# Nanobody mutations at a helical site on a DUF3168 protein

The site on this bacterial DUF3168 domain-containing protein posed a problem of mixed chemistry. Its helices displayed mostly small and medium hydrophobic side chains, interspersed with hydroxyl groups and charged residues. A binder had to cover the nonpolar surface closely without stripping water from polar groups and leaving them unpartnered.

Target sequence: MSAELIVHSLLDRPSIVALVGDRRALVQLPQGSLIPAIVYKVVDVRPYPNVSYQVGSQRSIARVQFNPLATSIAMVQTIHEVLKKEFDFLHHVKVAEKLLVSCRVALRGPVDKDNETGLWTQPYDYLLQFSE

Starting nanobody (VHH, 115 residues): EVQLVESGGGLVQTGDSLRLSCAASGSISRVFIMAWFRQAPGKQRELVARVLDDGSTEYADFAKVRFTISRDTAKQTVYLQMSSLRPEDTAVYYCAVVDANGLYWGQGTQVTVSS

The predicted pose of the binder on its target:
């Protein structure tokens, strides 16, 4: 999926690696993984309607949820601030051999704490507009 | 405003040791992570090591045996002890700090290892 490839590449940025290292997991974090980490998933991908097309490509909009896991809510919020700095101003950039047209936050989800693990989470949804 | 100042870089020979230090100053709040990254010419900046506020450490595979990260919390300073240096360790080494307000980068210190 093009959206997952774009997200994987964005999460390799040094600023994000500084926070979570290699703990950037699609859908579910492996057992025994070190914290802090980010779990992401592509919630949906929809065709972007337009009145004209360039030959050989179609624009799409993916809704992607990013859910940090950390031992404090302050660390969860710091991860989101870094994601915002890295993502909110991406405009017409090449990522994973695709054109990423825009990337912006669409929803800030609820804070949650798992009482058994003591881990805090808070999912944010971003909308990624990209060309295949 | 937070300022990060790296020091301890220089020109050394294969097999030598160096100790890098990075002092954080300014309006620093609770520090969660201090880390070292490096960047060779034409390559992407890569993690070397990091230390969290609970004292736990993580290392890149190339650094696990030869490098040691440590932190002086009272001085808000992070160190990288590098031993058995090789020419492939040649890079600009950058300090990174994560506090409650965000992520900060230093200006970098050059490490050059001659064969």
């Amino acid at each position: 999926m093009s959206a997952e490839l774009i997200v994987h590449s964005l999460l390799d940025r040094p600023s994000i690696v500084a926070l979570v290292g290699d703990r950037r997991a699609l859908v579910q974090l492996p057992q025994g993984s070190l914290i802090p980490a980010i779990v992401y998933k592509v919630v949906d991908v929809r065709p972007y309607p337009n009145v004209s097309y360039q030959v050989g490509s179609q624009r799409s909009i993916a809704r992607v949820q990013f859910n940090p896991l950390a031992t404090s809510i302050a660390m969860v919020q710091t991860i989101h601030e870094v994601l915002k700095k890295e993502f909110d101003f991406l405009h017409h950039v090449k990522v994973a051999e695709k054109l990423l047209v825009s990337c912006r936050v669409a929803l800030r989800g609820p804070v949650d704490k798992d009482n058994e693990t003591g881990l805090w989470t808070q999912p944010y949804d971003y909308l990624l507009q990209f060309s295949e | 405003e937070v300022q990060l100042v790296e020091s301890g870089g220089g020109l050394v020979q294969t097999g030598d040791s160096l100790r890098l230090s990075c002092a954080a100053s300014g309006s620093i709040s609770r520090v969660f992570i201090m880390a070292w990254f490096r960047q060779a010419p034409g390559k992407q900046r890569e993690l070397v090591a990091r230390v969290l506020d609970d004292g736990s450490t993580e290392y890149a595979d190339f650094a696990k045996v030869r490098f040691t990260i440590s932190r002086d919390t009272a001085k808000q300073t992070v160190y990288l002890q590098m031993s058995s240096l090789r020419p492939e360790d040649t890079a600009v080494y950058y300090c990174a700090v994560v506090d409650a307000n965000g992520l900060y980068w230093g200006q970098g210190t050059q490490v050059t290892v001659s064969s």

Residues were numbered sequentially along each chain, not by an antibody scheme. All structures and effects on binding were computed, and none was measured.

In the starting model, binder framework residues F37, R45, L47 and W105 covered target P14, V17 and A18, while CDR1 lay against target L19, A74 and M75. CDR2 supplied hydrogen bonds from R50 and a salt bridge between E58 and target R23, and the CDR3 backbone hydrogen-bonded to target T78. A script chose the mutations, and each mutant was built on and compared with the reference, the best design up to that point.

## 1. L52I/L103W

Predicted affinity was much lower for L52I/L103W than for the starting design. Binder L52 in CDR2 had grazed target I35 and P36, and L103 in CDR3 had rested on target S15. The mutant could not be placed reliably on the target. Either the branching of isoleucine or the bulk of tryptophan may have interfered, but their effects were not separated.

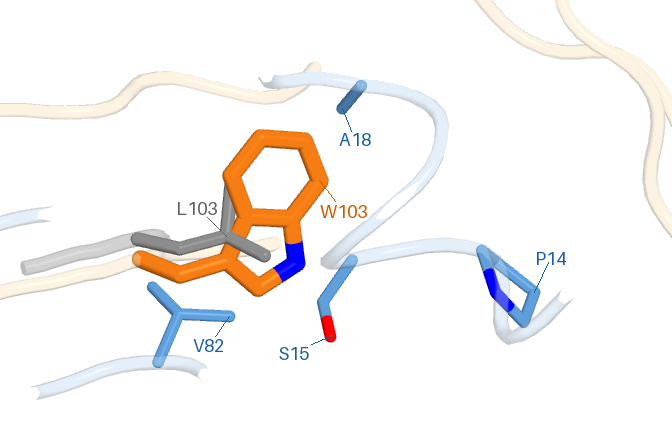
L103W beside target P14, S15, A18 and V82, with the old side chain gray, the new one orange and target residues blue. Here and below, any dashes link polar atoms that lie close in one sampled model; only those that persist from model to model count as bonds in the text.

## 2. A100S

A100S was predicted to be neutral and was not kept. This CDR3 residue hydrogen-bonded to target T78 through its backbone, both as alanine and as serine. A main-chain bond needs no particular side chain, which probably explained why the added hydroxyl made little difference.

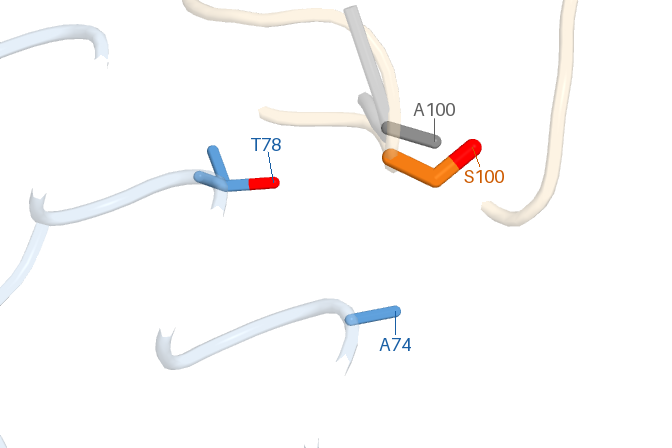
A100S with target A74 and T78.

## 3. F32W/R50S

F32W/R50S made predicted binding much weaker. In the reference, F32 in CDR1 lay against target A74 and M75, while R50 in CDR2 hydrogen-bonded to the backbone of target A18 and L19 and touched target V20. No dependable complex emerged for the mutant. Serine was probably too short to replace arginine, although the larger ring at position 32 could also have contributed.

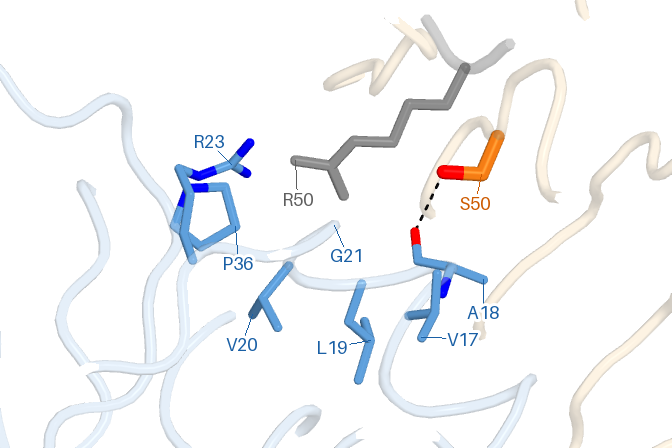
R50S near target A18, L19, V20 and R23.

## 4. I33L/L103V

The I33L/L103V pair was predicted to be strongly deleterious. Binder I33 in CDR1 had contacted target L19 and M75, and binder L103 had contacted target S15, but the mutant's binding mode was uncertain. Both mutations preserved hydrophobicity, suggesting that shape or reach mattered at one or both positions.

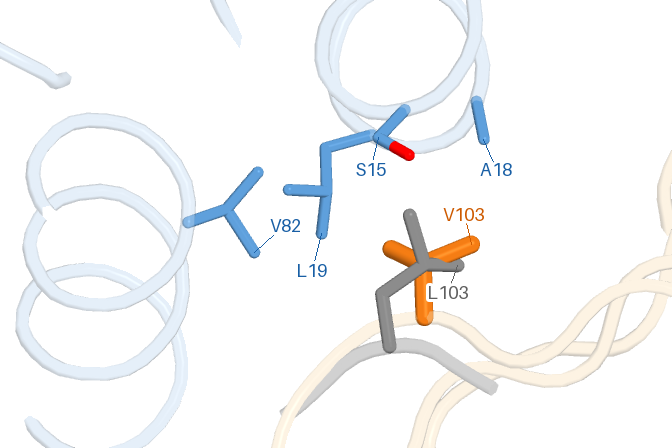
L103V with target S15, A18, L19 and V82.

## 5. F32Y

With F32Y, predicted affinity was about the same, and the reference stood. Tyrosine kept the contact with target M75 but not A74. Elsewhere, binder L103 reached target V82 and binder W105 hydrogen-bonded to target S15, while binder E58 left target L34 and the CDR3 backbone bonds to target T78 disappeared. These gains and losses may have offset each other.

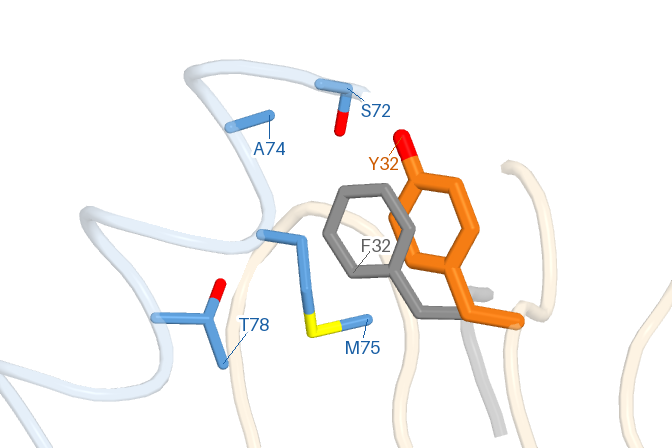
F32Y next to target S72, A74, M75 and T78.

## 6. R50K

Predicted binding was much weaker with R50K. Arginine had donated hydrogen bonds to the backbone of target A18 and L19, whereas lysine gave no trustworthy bound structure. Because the positive charge was preserved, the likely loss was the guanidinium group, whose flat array of donors can engage neighbouring carbonyls together.

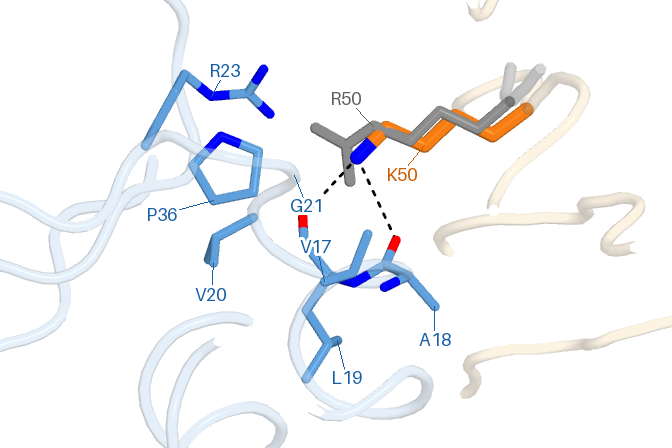
R50K alongside target A18, L19, V20 and R23.

## 7. G102H

G102H lowered predicted affinity. The CDR3 glycine had only brushed target T78, and the histidine mutant's placement was too uncertain to assign contacts. The ring may have crowded the target helix or altered the conformation of the loop.

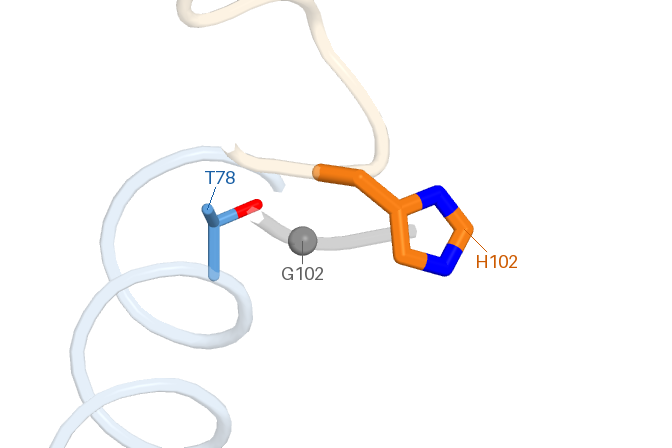
G102H and target T78.

## 8. A100P

A100P left predicted binding essentially unchanged and was not adopted. The binder's backbone hydrogen bond to target T78 persisted, consistent with a bond through the carbonyl, since proline has no amide hydrogen. Together with A100S, this suggested that the position tolerated several compact side chains.

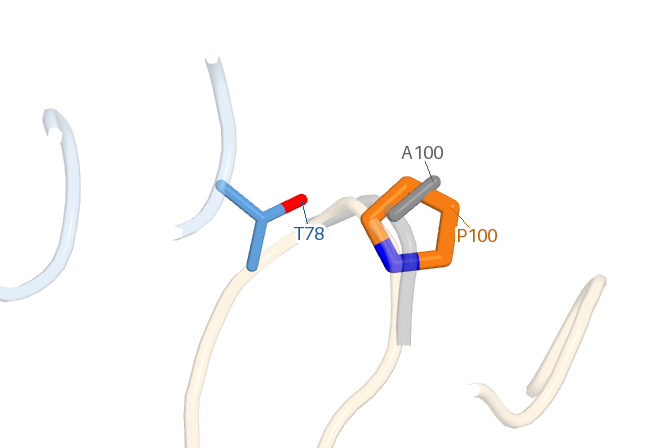
A100P beside target T78.

## 9. R50K/V98I

R50K/V98I had much lower predicted affinity. Binder R50 had bonded to the target backbone and V98 in CDR3 had touched target L19, but the mutant yielded no reliable interface. R50K alone had produced a similar result, so little could be concluded about V98I except that it did not compensate.

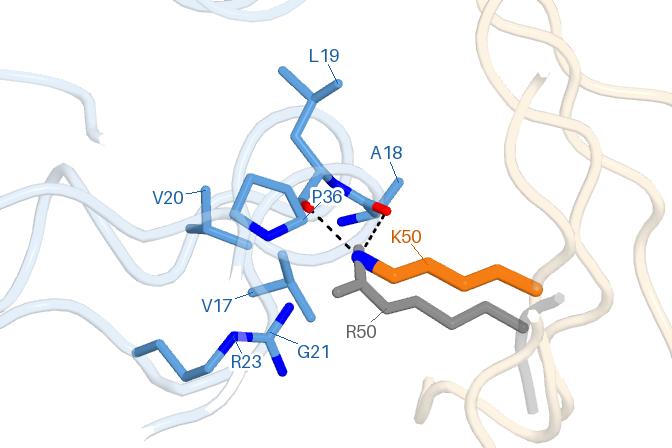
R50K from the double mutant, with target A18, L19, V20 and R23.

## 10. R50W

R50W was predicted to be highly deleterious. The model no longer settled on a bound arrangement, and tryptophan presumably could not reproduce arginine's bonds to target A18 and L19. Binder R50 sat near the like charge of target R23, but any relief from removing that repulsion was apparently outweighed.

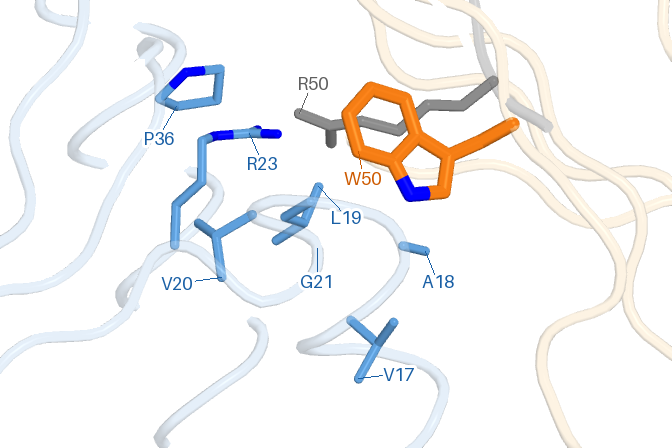
R50W near target A18, L19, R23 and P36.

## 11. D99S

Predicted affinity was higher with D99S, which became the reference. Aspartate in CDR3 had made a backbone hydrogen bond to target T78, whereas serine only skimmed that residue. Binder A100 also lost its bond to target T78, while binder L103 gained contact with target V82. These contacts did not clearly explain the gain; removing the charge may have eased desolvation or let the loop settle differently.

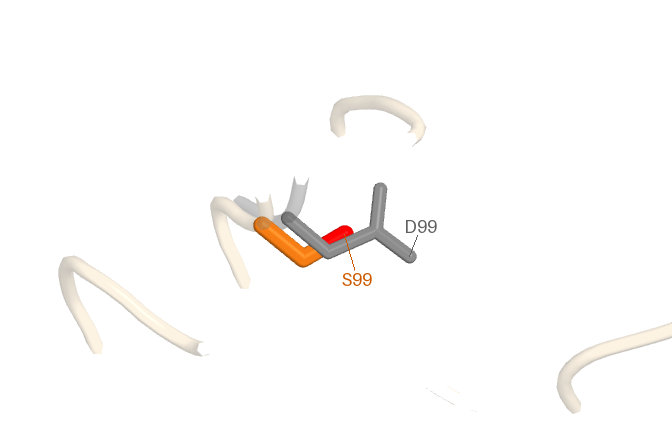
D99S, with no target residue close enough to be drawn.

## 12. S99H

S99H weakened predicted binding relative to the new reference, so serine stayed. Both residues made only marginal contact with target T78, but with histidine, binder L103 no longer reached target V82. The larger side chain may have acted indirectly by shifting CDR3.

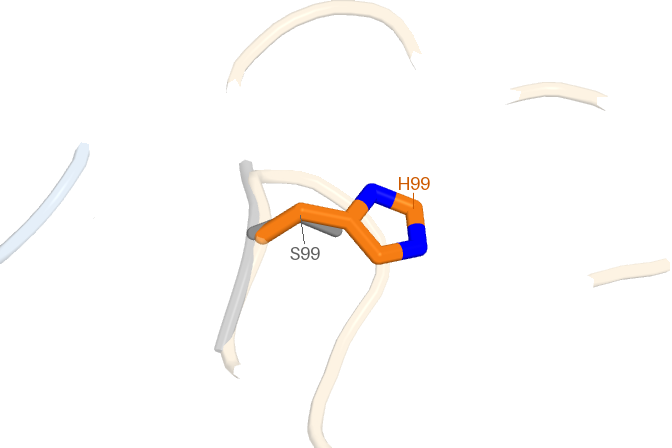
S99H, with no target residue within drawing range.

## 13. V98A/G102S

V98A/G102S was predicted to be beneficial, and both mutations joined D99S in the reference. In the preceding model, binder V98 had packed against target A18, L19 and M75; alanine only grazed target L19. Binder S102 lightly touched target T78 and K85, where glycine had had no consistent partner.

Binder N101 gained a backbone hydrogen bond to target T78 and contact with target E81. Meanwhile, binder R50 lost contact with target V20, as did binder L103 with target V82. CDR3 seemed to have reseated along the helix, but neither mutation could be credited alone.

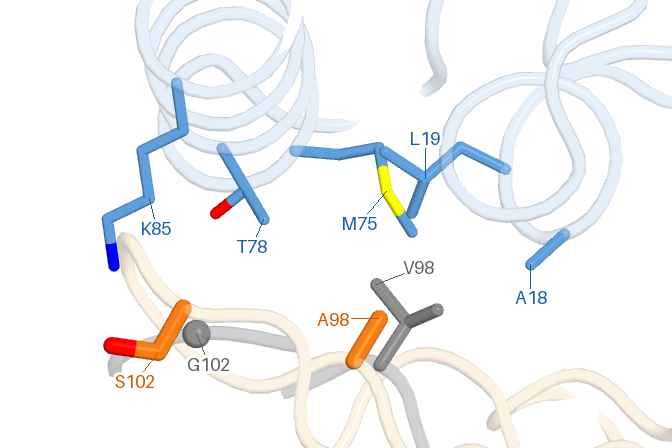
V98A/G102S with target A18, L19, M75, T78 and K85.

## 14. L52F

Predicted binding was stronger with L52F, and the mutation was carried forward. This CDR2 position rested on target P36 both before and after, with no new partner appearing. Aromatic rings often stack favorably against proline, so a better fit at the existing contact was a plausible cause.

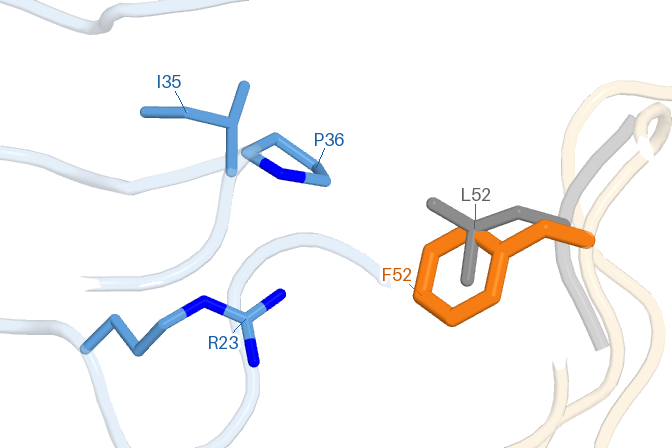
L52F beside target R23, I35 and P36.

## 15. I33Y

I33Y sharply lowered predicted affinity. Binder I33 had sat against target L19 and M75, and no convincing complex was obtained with tyrosine. Its long, hydroxyl-tipped ring was probably too large or too polar for this hydrophobic patch.

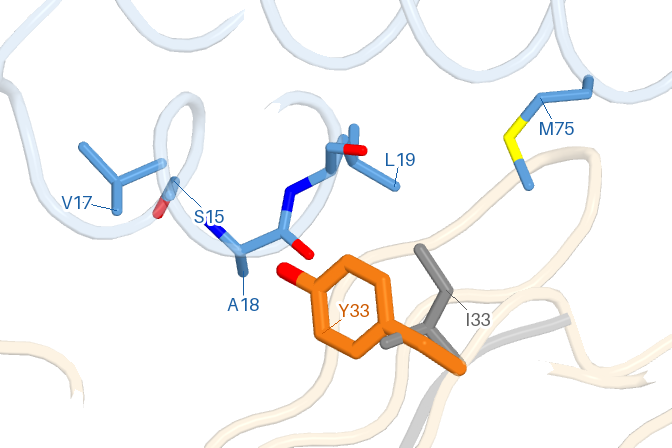
I33Y laid onto the reference pose, with target S15, V17, A18, L19 and M75.

## 16. F32L

F32L was predicted to be neutral, so phenylalanine remained. Leucine kept the contact with target M75 and exchanged target A74 for T78. Taken with F32Y, this suggested that binder position 32 could cover the methionine with either an aromatic or an aliphatic side chain.

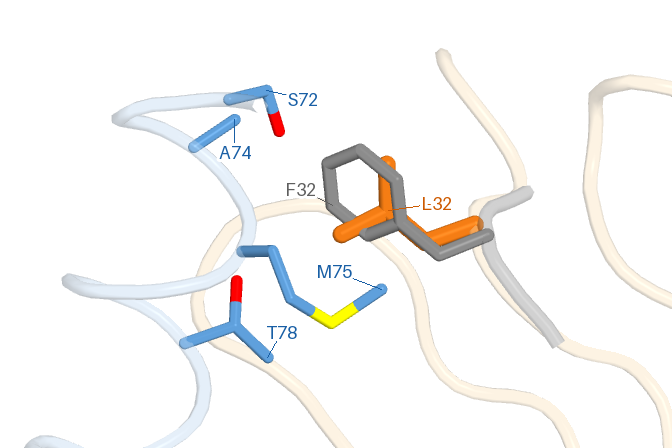
F32L near target S72, A74, M75 and T78.

## The final design and what the predictions favored

The best design carried L52F/V98A/D99S/G102S. Its predicted affinity was much higher than that of the starting nanobody, and its interface was modelled with confidence.

Final sequence: EVQLVESGGGLVQTGDSLRLSCAASGSISRVFIMAWFRQAPGKQRELVARVFDDGSTEYADFAKVRFTISRDTAKQTVYLQMSSLRPEDTAVYYCAVASANSLYWGQGTQVTVSS

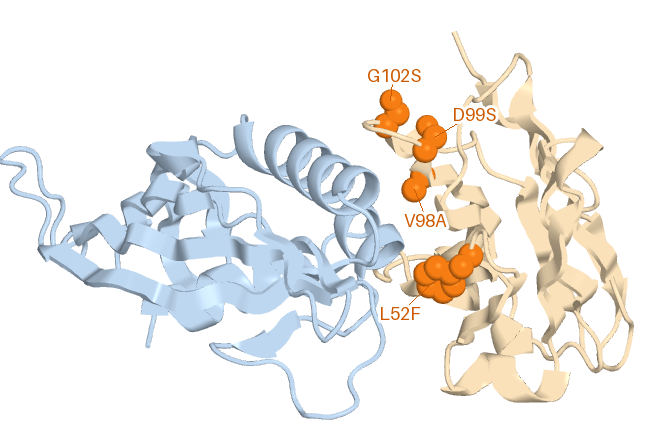
The final complex, with the target pale blue, the binder pale orange and side chains that differ from the start as orange spheres.

The favored interface combined hydrophobic coverage with specific polar contacts. Binder F37, R45, L47 and W105 covered target P14, V17 and A18, binder W105 hydrogen-bonded to target S15, and binder E58 paired with target R23. These positions were never mutated, so their preferences remained untested. The clearest preference was for arginine at binder position 50, bonding to the backbone of target A18 and L19. Isoleucine was favored at 33 against target L19 and M75, and phenylalanine at 52 against target P36, while position 32 accepted phenylalanine, tyrosine or leucine.

In CDR3, the predictions favored small side chains: serine at 99, and alanine at 98 together with serine at 102, with the backbone of binder N101 engaging target T78. Binder position 100 tolerated alanine, serine or proline. The predictions argued against lysine or tryptophan at 50, tyrosine at 33, and histidine at 99 or 102. They also suggested caution in replacing binder L103, which lay on target S15 and A18, although it was changed only in double mutants.